Researcher: An aspartate in one loop of the target, a DUF427 domain-containing protein from Rhodospirillaceae, is cradled by the backbone of this nanobody's CDR2.

The target sequence is: MDDKTMIIAEYKDQIIAQSENSIEIENSIYFPRSDVFMSFLTPTKTVTRCPWKGMATYFDVRVMSNVSKDSAWSYQNPKSKGRLIRCYVAFWKDIVVLNENDD

The starting nanobody is: EVQLVESGGGVVQPGGSLRLSCAASGFTFSDAKLYWYRQAAGIERELIASIGTAGGAYYVDSVKGRFTISRDNSENTMYLQMNSLRAEDTGLYYCAAIPIIPGRTVSVSKYAYWGQGTLVTVSS

Structure prediction before any mutation:
């Protein structure tokens, strides 16, 4: 059983996700939806398709007057190989993902 | 050359106060998230407080209400005001700084700049 590591995601000093149960896939950190402060996220119309994960839907991340467009994504109905991250949320662009534990 | 130099440590009685400073050079201070860690003998170094580029502060429960982190970007200096000190606050206090790089997962222990530490001893 691996040690649980607390990972956070921040935008403009606001923690928008915090989890001991995040998963790394293809150099992206996926947070369980229950560990994401979804009130900072607004769905957009952007969709992309991964051949093995399925269809990703996107969100803007909003903190006060700051908006990061399409900087979060999620696979709500992934293909079988992507099942582990169903409805998890990942971040990119100007969202900072940090491990602040002393390893 | 990047440098972080802590100062302000010393010996203090329980209930006393100390103010630590961390003077920084060699990087863009205003773009970095800043941290105080401490290490007691025989224990892993632990995060106690952090302050973001916009001044948002975080504290672990054991110091909340007693310690205050702050930053002065014009002087490239971070501070830790420590009040109501207890014996368990004894340890080596380190400042750390990590330049914020959007879109990257960053381990503070591996990629931060670190100071050498300043010793705080709380003894009766």
């Amino acid at each position: 059983m691996d040690d649980k590591t607390m990972i956070i995601a921040e935008y403009k000093d606001q923690i928008i996700a915090q989890s001991e149960n995040s998963i790394e896939i293809e150099n992206s950190i996926y947070f369980p939806r229950s560990d994401v402060f979804m009130s900072f996220l607004t769905p957009t119309k952007t969709v992309t398709r991964c051949p093995w994960k399925g269809m990703a839907t996107y969100f803007d991340v909003r903190v006060m007057s700051n908006v990061s467009k399409d900087s979060a994504w999620s696979y709500q109905n992934p293909k079988s190989k992507g099942r582990l991250i169903r409805c998890y949320v990942a971040f990119w662009k100007d969202i900072v993902v940090l491990n602040e534990n002393d390893d | 050359e990047v440098q972080l130099v802590e100062s302000g440590g010393g010996v203090v009685q329980p209930g006393g106060s100390l103010r630590l400073s961390c003077a920084a050079s060699g990087f863009t201070f205003s773009d970095a998230k800043l941290y105080w860690y401490r290490q007691a003998a025989g224990i892993e170094r632990e995060l106690i407080a952090s302050i973001g580029t916009a001044g948002g502060a975080y504290y672990v429960d054991s110091v909340k209400g007693r310690f205050t982190i702050s930053r002065d970007n014009s002087e490239n200096t971070m501070y830790l005001q420590m009040n109501s000190l207890r014996a368990e606050d004894t340890g080596l206090y380190y400042c750390a700084a990590i330049p914020i790089i959007p879109g990257r997962t960053v381990s503070v222990s591996k990629y931060a700049y670190w100071g050498q530490g300043t010793l705080v001893t709380v003894s009766s």

Modeller: That is target D13, numbering each chain sequentially rather than by an antibody scheme. Binder CDR3 also pairs with the target strand around V97, while CDR1 and the framework meet acidic E10, E100 and D102. All structures and outcomes here are computed, with no experiment behind them.

Researcher: Call the best design so far the reference. Is binder mutation A54→K something I'd regret ordering?

Modeller: Probably; predicted binding gets worse. In CDR2, A54 hydrogen-bonds to target D13 through its backbone. The lysine variant cannot be placed reliably, but its charge may be unwelcome near target K12.

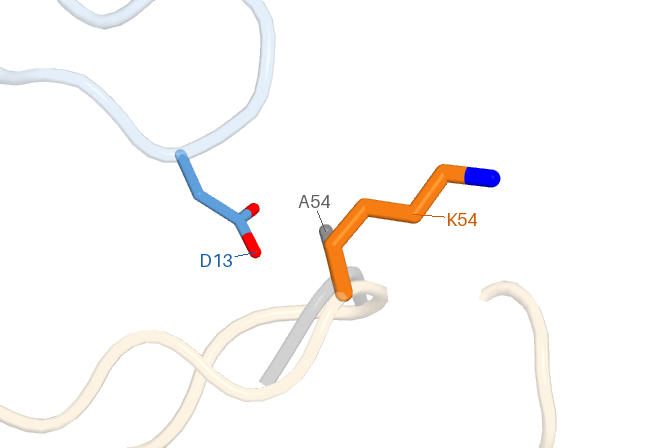
A54→K is overlaid on the earlier pose near target D13, with the old side chain gray, the new one orange and target residues blue. Dashes in these pictures mark polar contacts in a single prediction; a bond that most other predictions lack is treated as absent in the text.

Researcher: True or false: A54→Y would favor binding.

Modeller: True, as modelled, and it becomes the reference. Tyrosine keeps the backbone bond to target D13, rests against K12 and D13, and hydrogen-bonds to K12. Its ring probably covers surface that alanine cannot reach.

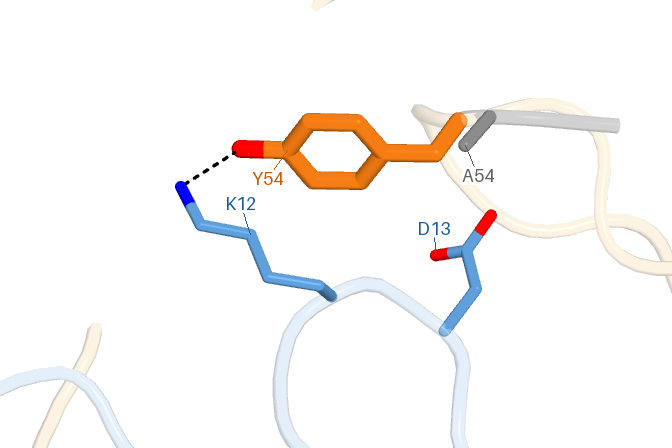
A54→Y is shown with target K12 and D13.

Researcher: Is V106→I expected to keep, gain or lose binding?

Modeller: Likely to keep it, so the reference stays. Either residue pairs this stretch of CDR3 backbone with target V97 and N99. Isoleucine adds contact with target L98, without evident benefit.

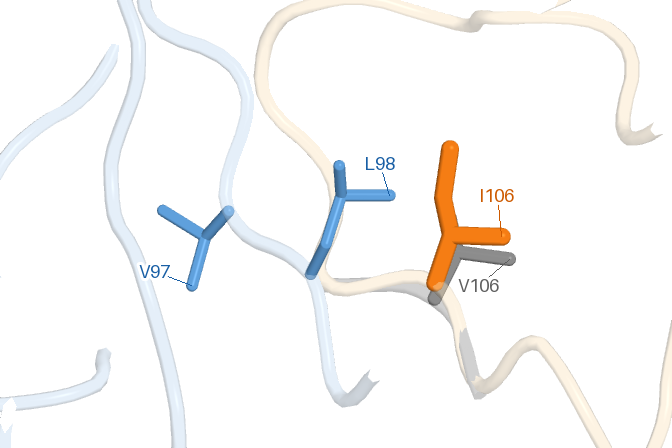
V106→I is shown with target V97 and L98.

Researcher: Where does I100→W stand against the reference?

Modeller: Behind it in predicted binding. CDR3's I100 lies against target V96, and the tryptophan variant finds no dependable fit. The large, rigid ring may need more room than this patch offers.

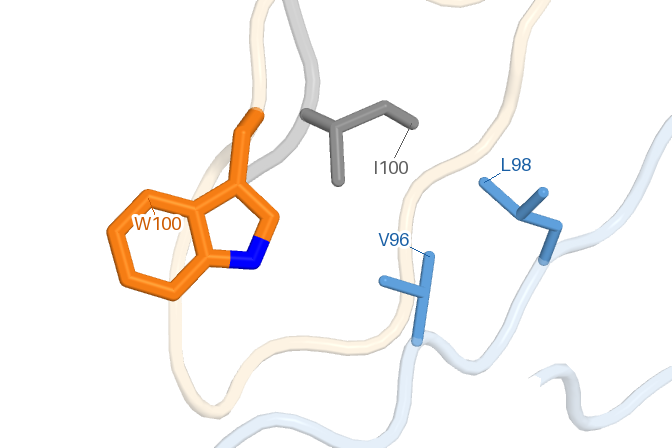
I100→W is shown with target V96 and L98.

Researcher: Is K33→L/T53→S predicted to be an improvement?

Modeller: No, a large step backward. CDR1's K33 forms salt bridges with target E10 and E100, and CDR2's T53 backbone bonds to D13. The variant's placement is uncertain. Losing the charge is a plausible cause, but the mutations are not separated.

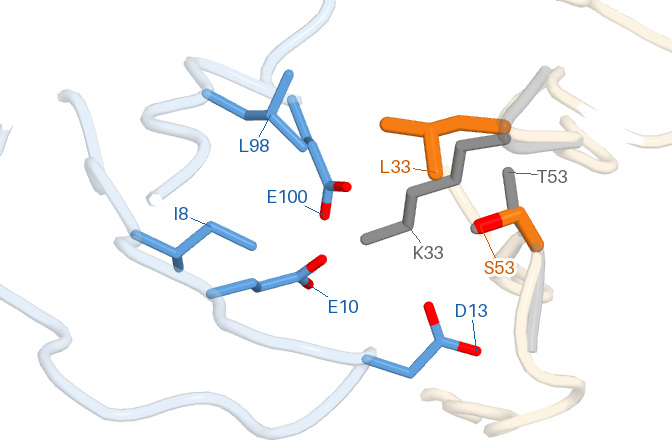
K33→L/T53→S is overlaid on the earlier pose with target I8, E10, D13, L98 and E100.

Researcher: I only have budget for improvements. Does Y54→G/S109→M qualify?

Modeller: It doesn't; computed binding falls sharply. Glycine removes the ring lying on target K12 and D13, while methionine replaces a small CDR3 residue against D102. No convincing complex emerges, and either change could be responsible.

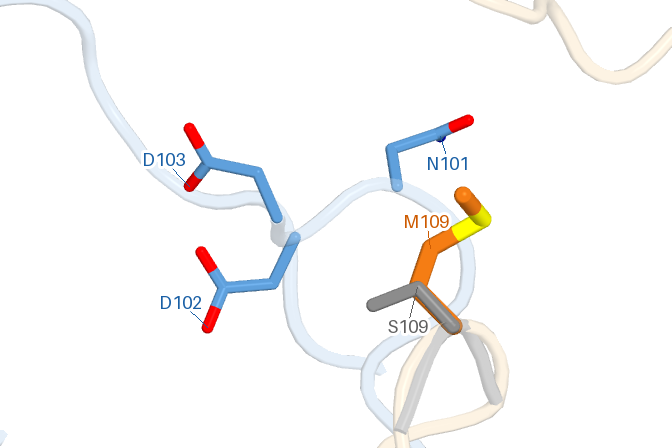
S109→M is shown with target N101, D102 and D103.

Researcher: Would I regret ordering T105→V?

Modeller: Not really; predicted binding is about unchanged, and the reference keeps threonine. Both similarly shaped side chains sit against target I29 and V97, suggesting that the hydroxyl matters little at this CDR3 position. Binder V106 also picks up contact with target L98.

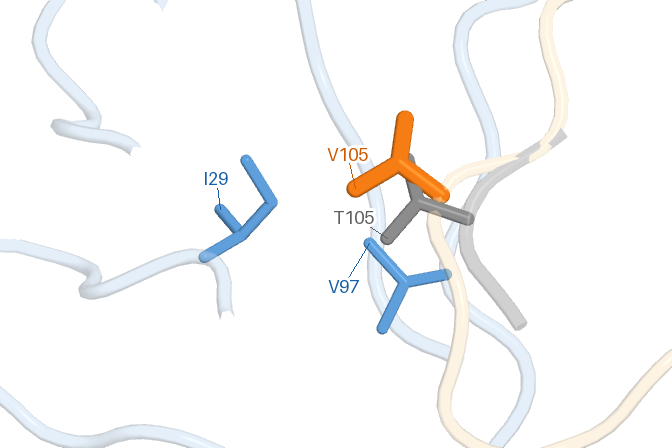
T105→V is shown with target I29 and V97.

Researcher: True or false: R104→I would favor binding.

Modeller: False; modelled binding is essentially unaffected, so arginine stays. Either side chain only grazes target V97 from CDR3, which may explain why swapping charge for hydrophobicity does so little.

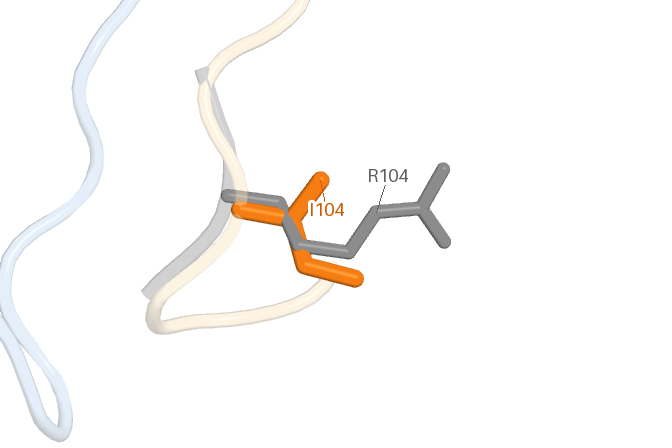
R104→I is shown with no target residue near enough to draw.

Researcher: Should G52→L/G55→N keep, gain or lose binding?

Modeller: It is expected to lose a great deal. Binder G52 skims target D13, and G55 bonds to it through the backbone. The variant has no trustworthy docking arrangement. Added side chains may crowd or reshape this CDR2 turn, though neither can be blamed individually.

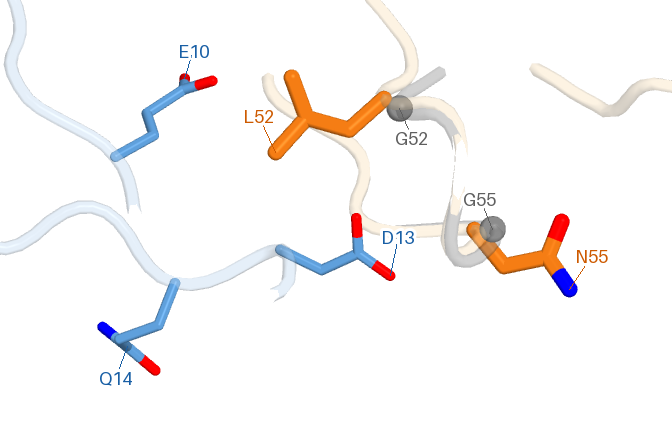
G52→L/G55→N is shown with target E10, D13 and Q14.

Researcher: Where does Y35→R/Y54→R stand?

Modeller: Far behind the reference, by prediction. CDR1's Y35 touches and hydrogen-bonds to target E100, as Y54 does with K12. With both rings gone, no clear binding mode appears. Positive charge apparently cannot replace their combined fit, even at an acidic site.

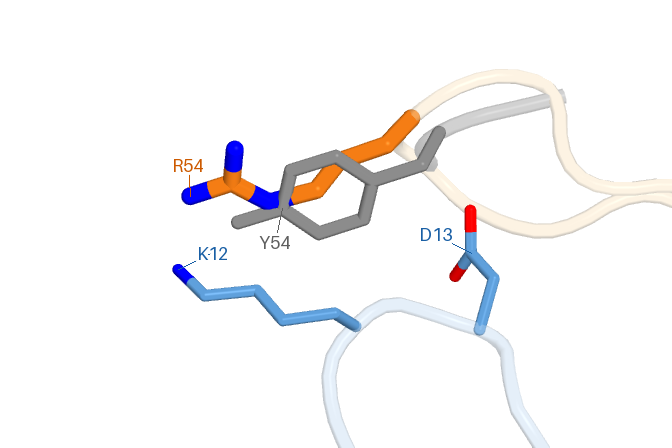
Y54→R is shown with target K12 and D13.

Researcher: Is Y54→K/G55→R an improvement?

Modeller: No, a large predicted setback. Both binder positions hold target D13 in the reference, and the variant cannot be positioned with confidence. Lysine at 54 already fares poorly alone, and arginine might also strain the glycine turn.

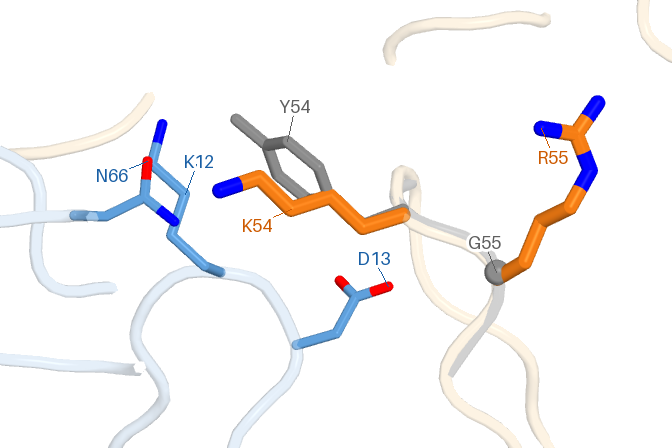
Y54→K/G55→R is overlaid on the earlier pose with target K12, D13 and N66.

Researcher: Does S109→Q qualify for my budget?

Modeller: It doesn't; computed binding is flat. Serine rests on target D102, whereas glutamine only brushes E100 through D103. Binder framework R45 also loses its packing and salt bridge with D102, so those contacts seem dispensable here.

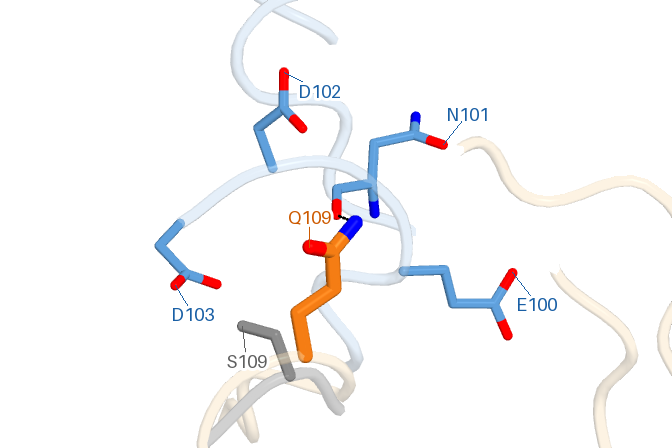
S109→Q is shown with target E100, N101, D102 and D103.

Researcher: Is I98→A/V106→I an order I'd regret?

Modeller: No, it improves predicted binding, and both mutations join the reference. Binder I106 keeps the backbone pairing with target V97 and N99 and touches L98. Binder position 98, in CDR3, has no consistent target contact before or after. Since V106→I alone is neutral, the gain seems to need I98→A, by itself or in combination; the contacts do not explain why.

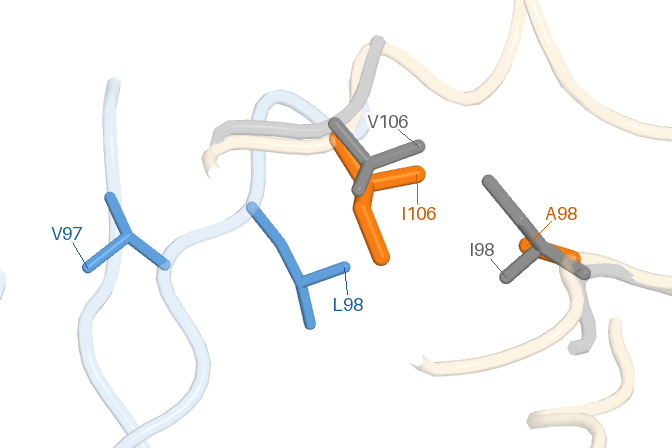
I98→A/V106→I is shown with target V97 and L98.

Researcher: True or false: G52→A/S107→F would favor binding.

Modeller: False; it is predicted to disfavor binding strongly. Binder G52 and CDR3's S107 make only glancing contact with target D13 and N99, respectively, and the variant lacks a credible placement. One or both positions may have little room for extra bulk.

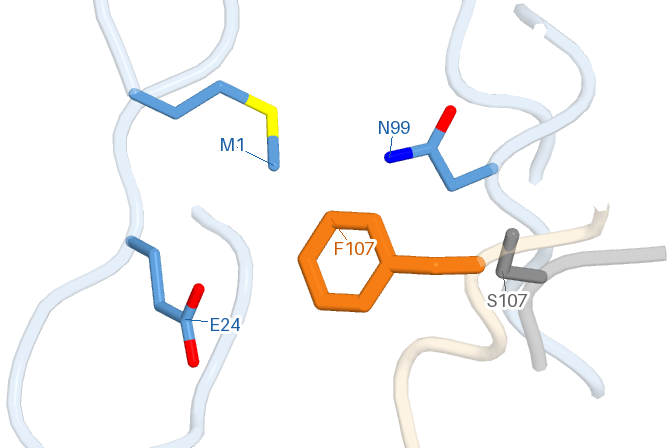
S107→F is shown with target M1, E24 and N99.

Researcher: Is G56→I expected to keep, gain or lose binding?

Modeller: Likely to gain, and it is carried forward. Isoleucine preserves this CDR2 position's backbone bond to target D13 and adds side-chain contact there. Binder Y58 now hydrogen-bonds to the backbone of target D13 and I15 and leans on I15. That broader grip plausibly explains the gain.

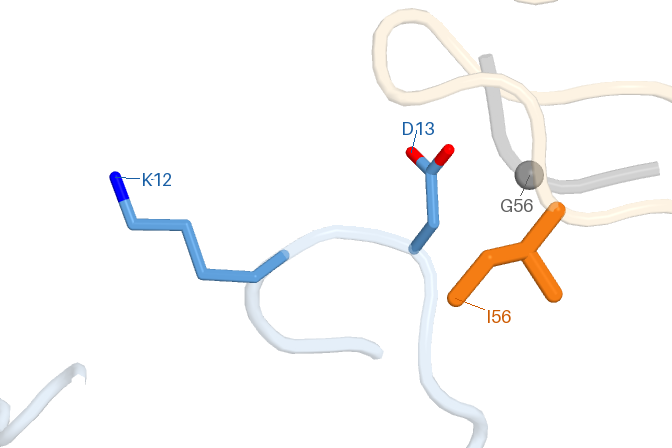
G56→I is shown with target K12 and D13.

Researcher: Where does Y54→E stand?

Modeller: Far behind the reference in modelled binding. This step removes the tyrosine ring from target K12 and D13, leaving no reliable complex. Glutamate may be repelled by D13, but lysine also does poorly here, so the position seems to prefer an uncharged aromatic to either charge.

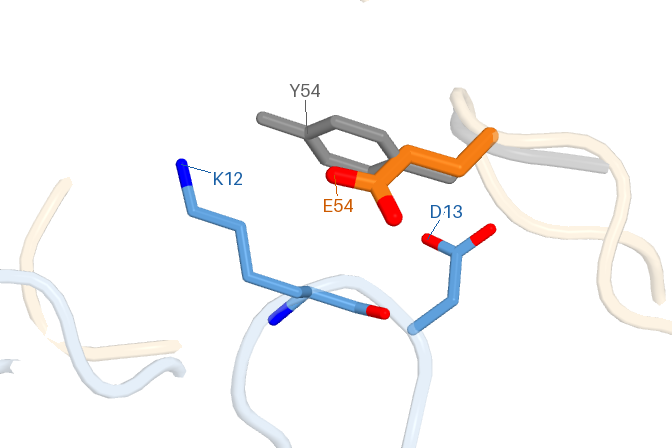
Y54→E is overlaid on the earlier pose with target K12 and D13.

Researcher: Which design is best overall?

Modeller: The one carrying A54→Y/G56→I/I98→A/V106→I. Its predicted binding is far better than the starting nanobody's, though confidence in the interface is moderate.

Its sequence is: EVQLVESGGGVVQPGGSLRLSCAASGFTFSDAKLYWYRQAAGIERELIASIGTYGIAYYVDSVKGRFTISRDNSENTMYLQMNSLRAEDTGLYYCAAAPIIPGRTISVSKYAYWGQGTLVTVSS

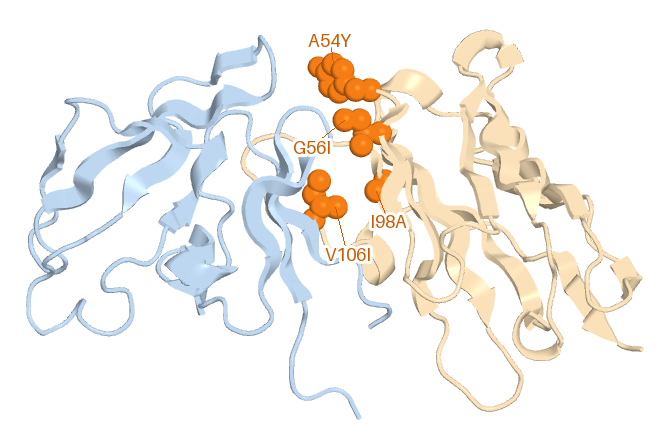
The whole final complex shows the target in pale blue and the binder in pale orange, with side chains that differ from the start as orange spheres.

Researcher: What does this target want from a binder?

Modeller: The predictions favor a CDR2 backbone wrapped around target D13, supported by tyrosine at binder position 54 and isoleucine at 56, with Y58 reaching target I15. They favor CDR3 backbone pairing with target V97 and N99, branched hydrophobic residues at binder 100 and 106 against target V96 and L98, and alanine at binder 98 alongside I106. The favored design also keeps binder K33's positive charge by target E10 and E100, and Y35 against E100.

Binder positions 104, 105 and 109 each tolerate a substitution without gaining from it. The predictions argue against charge at 54 and tryptophan at 100. Less certainly, because the evidence comes from paired mutations, they also discourage enlarging G52, G55 or S107, or replacing K33 or Y35.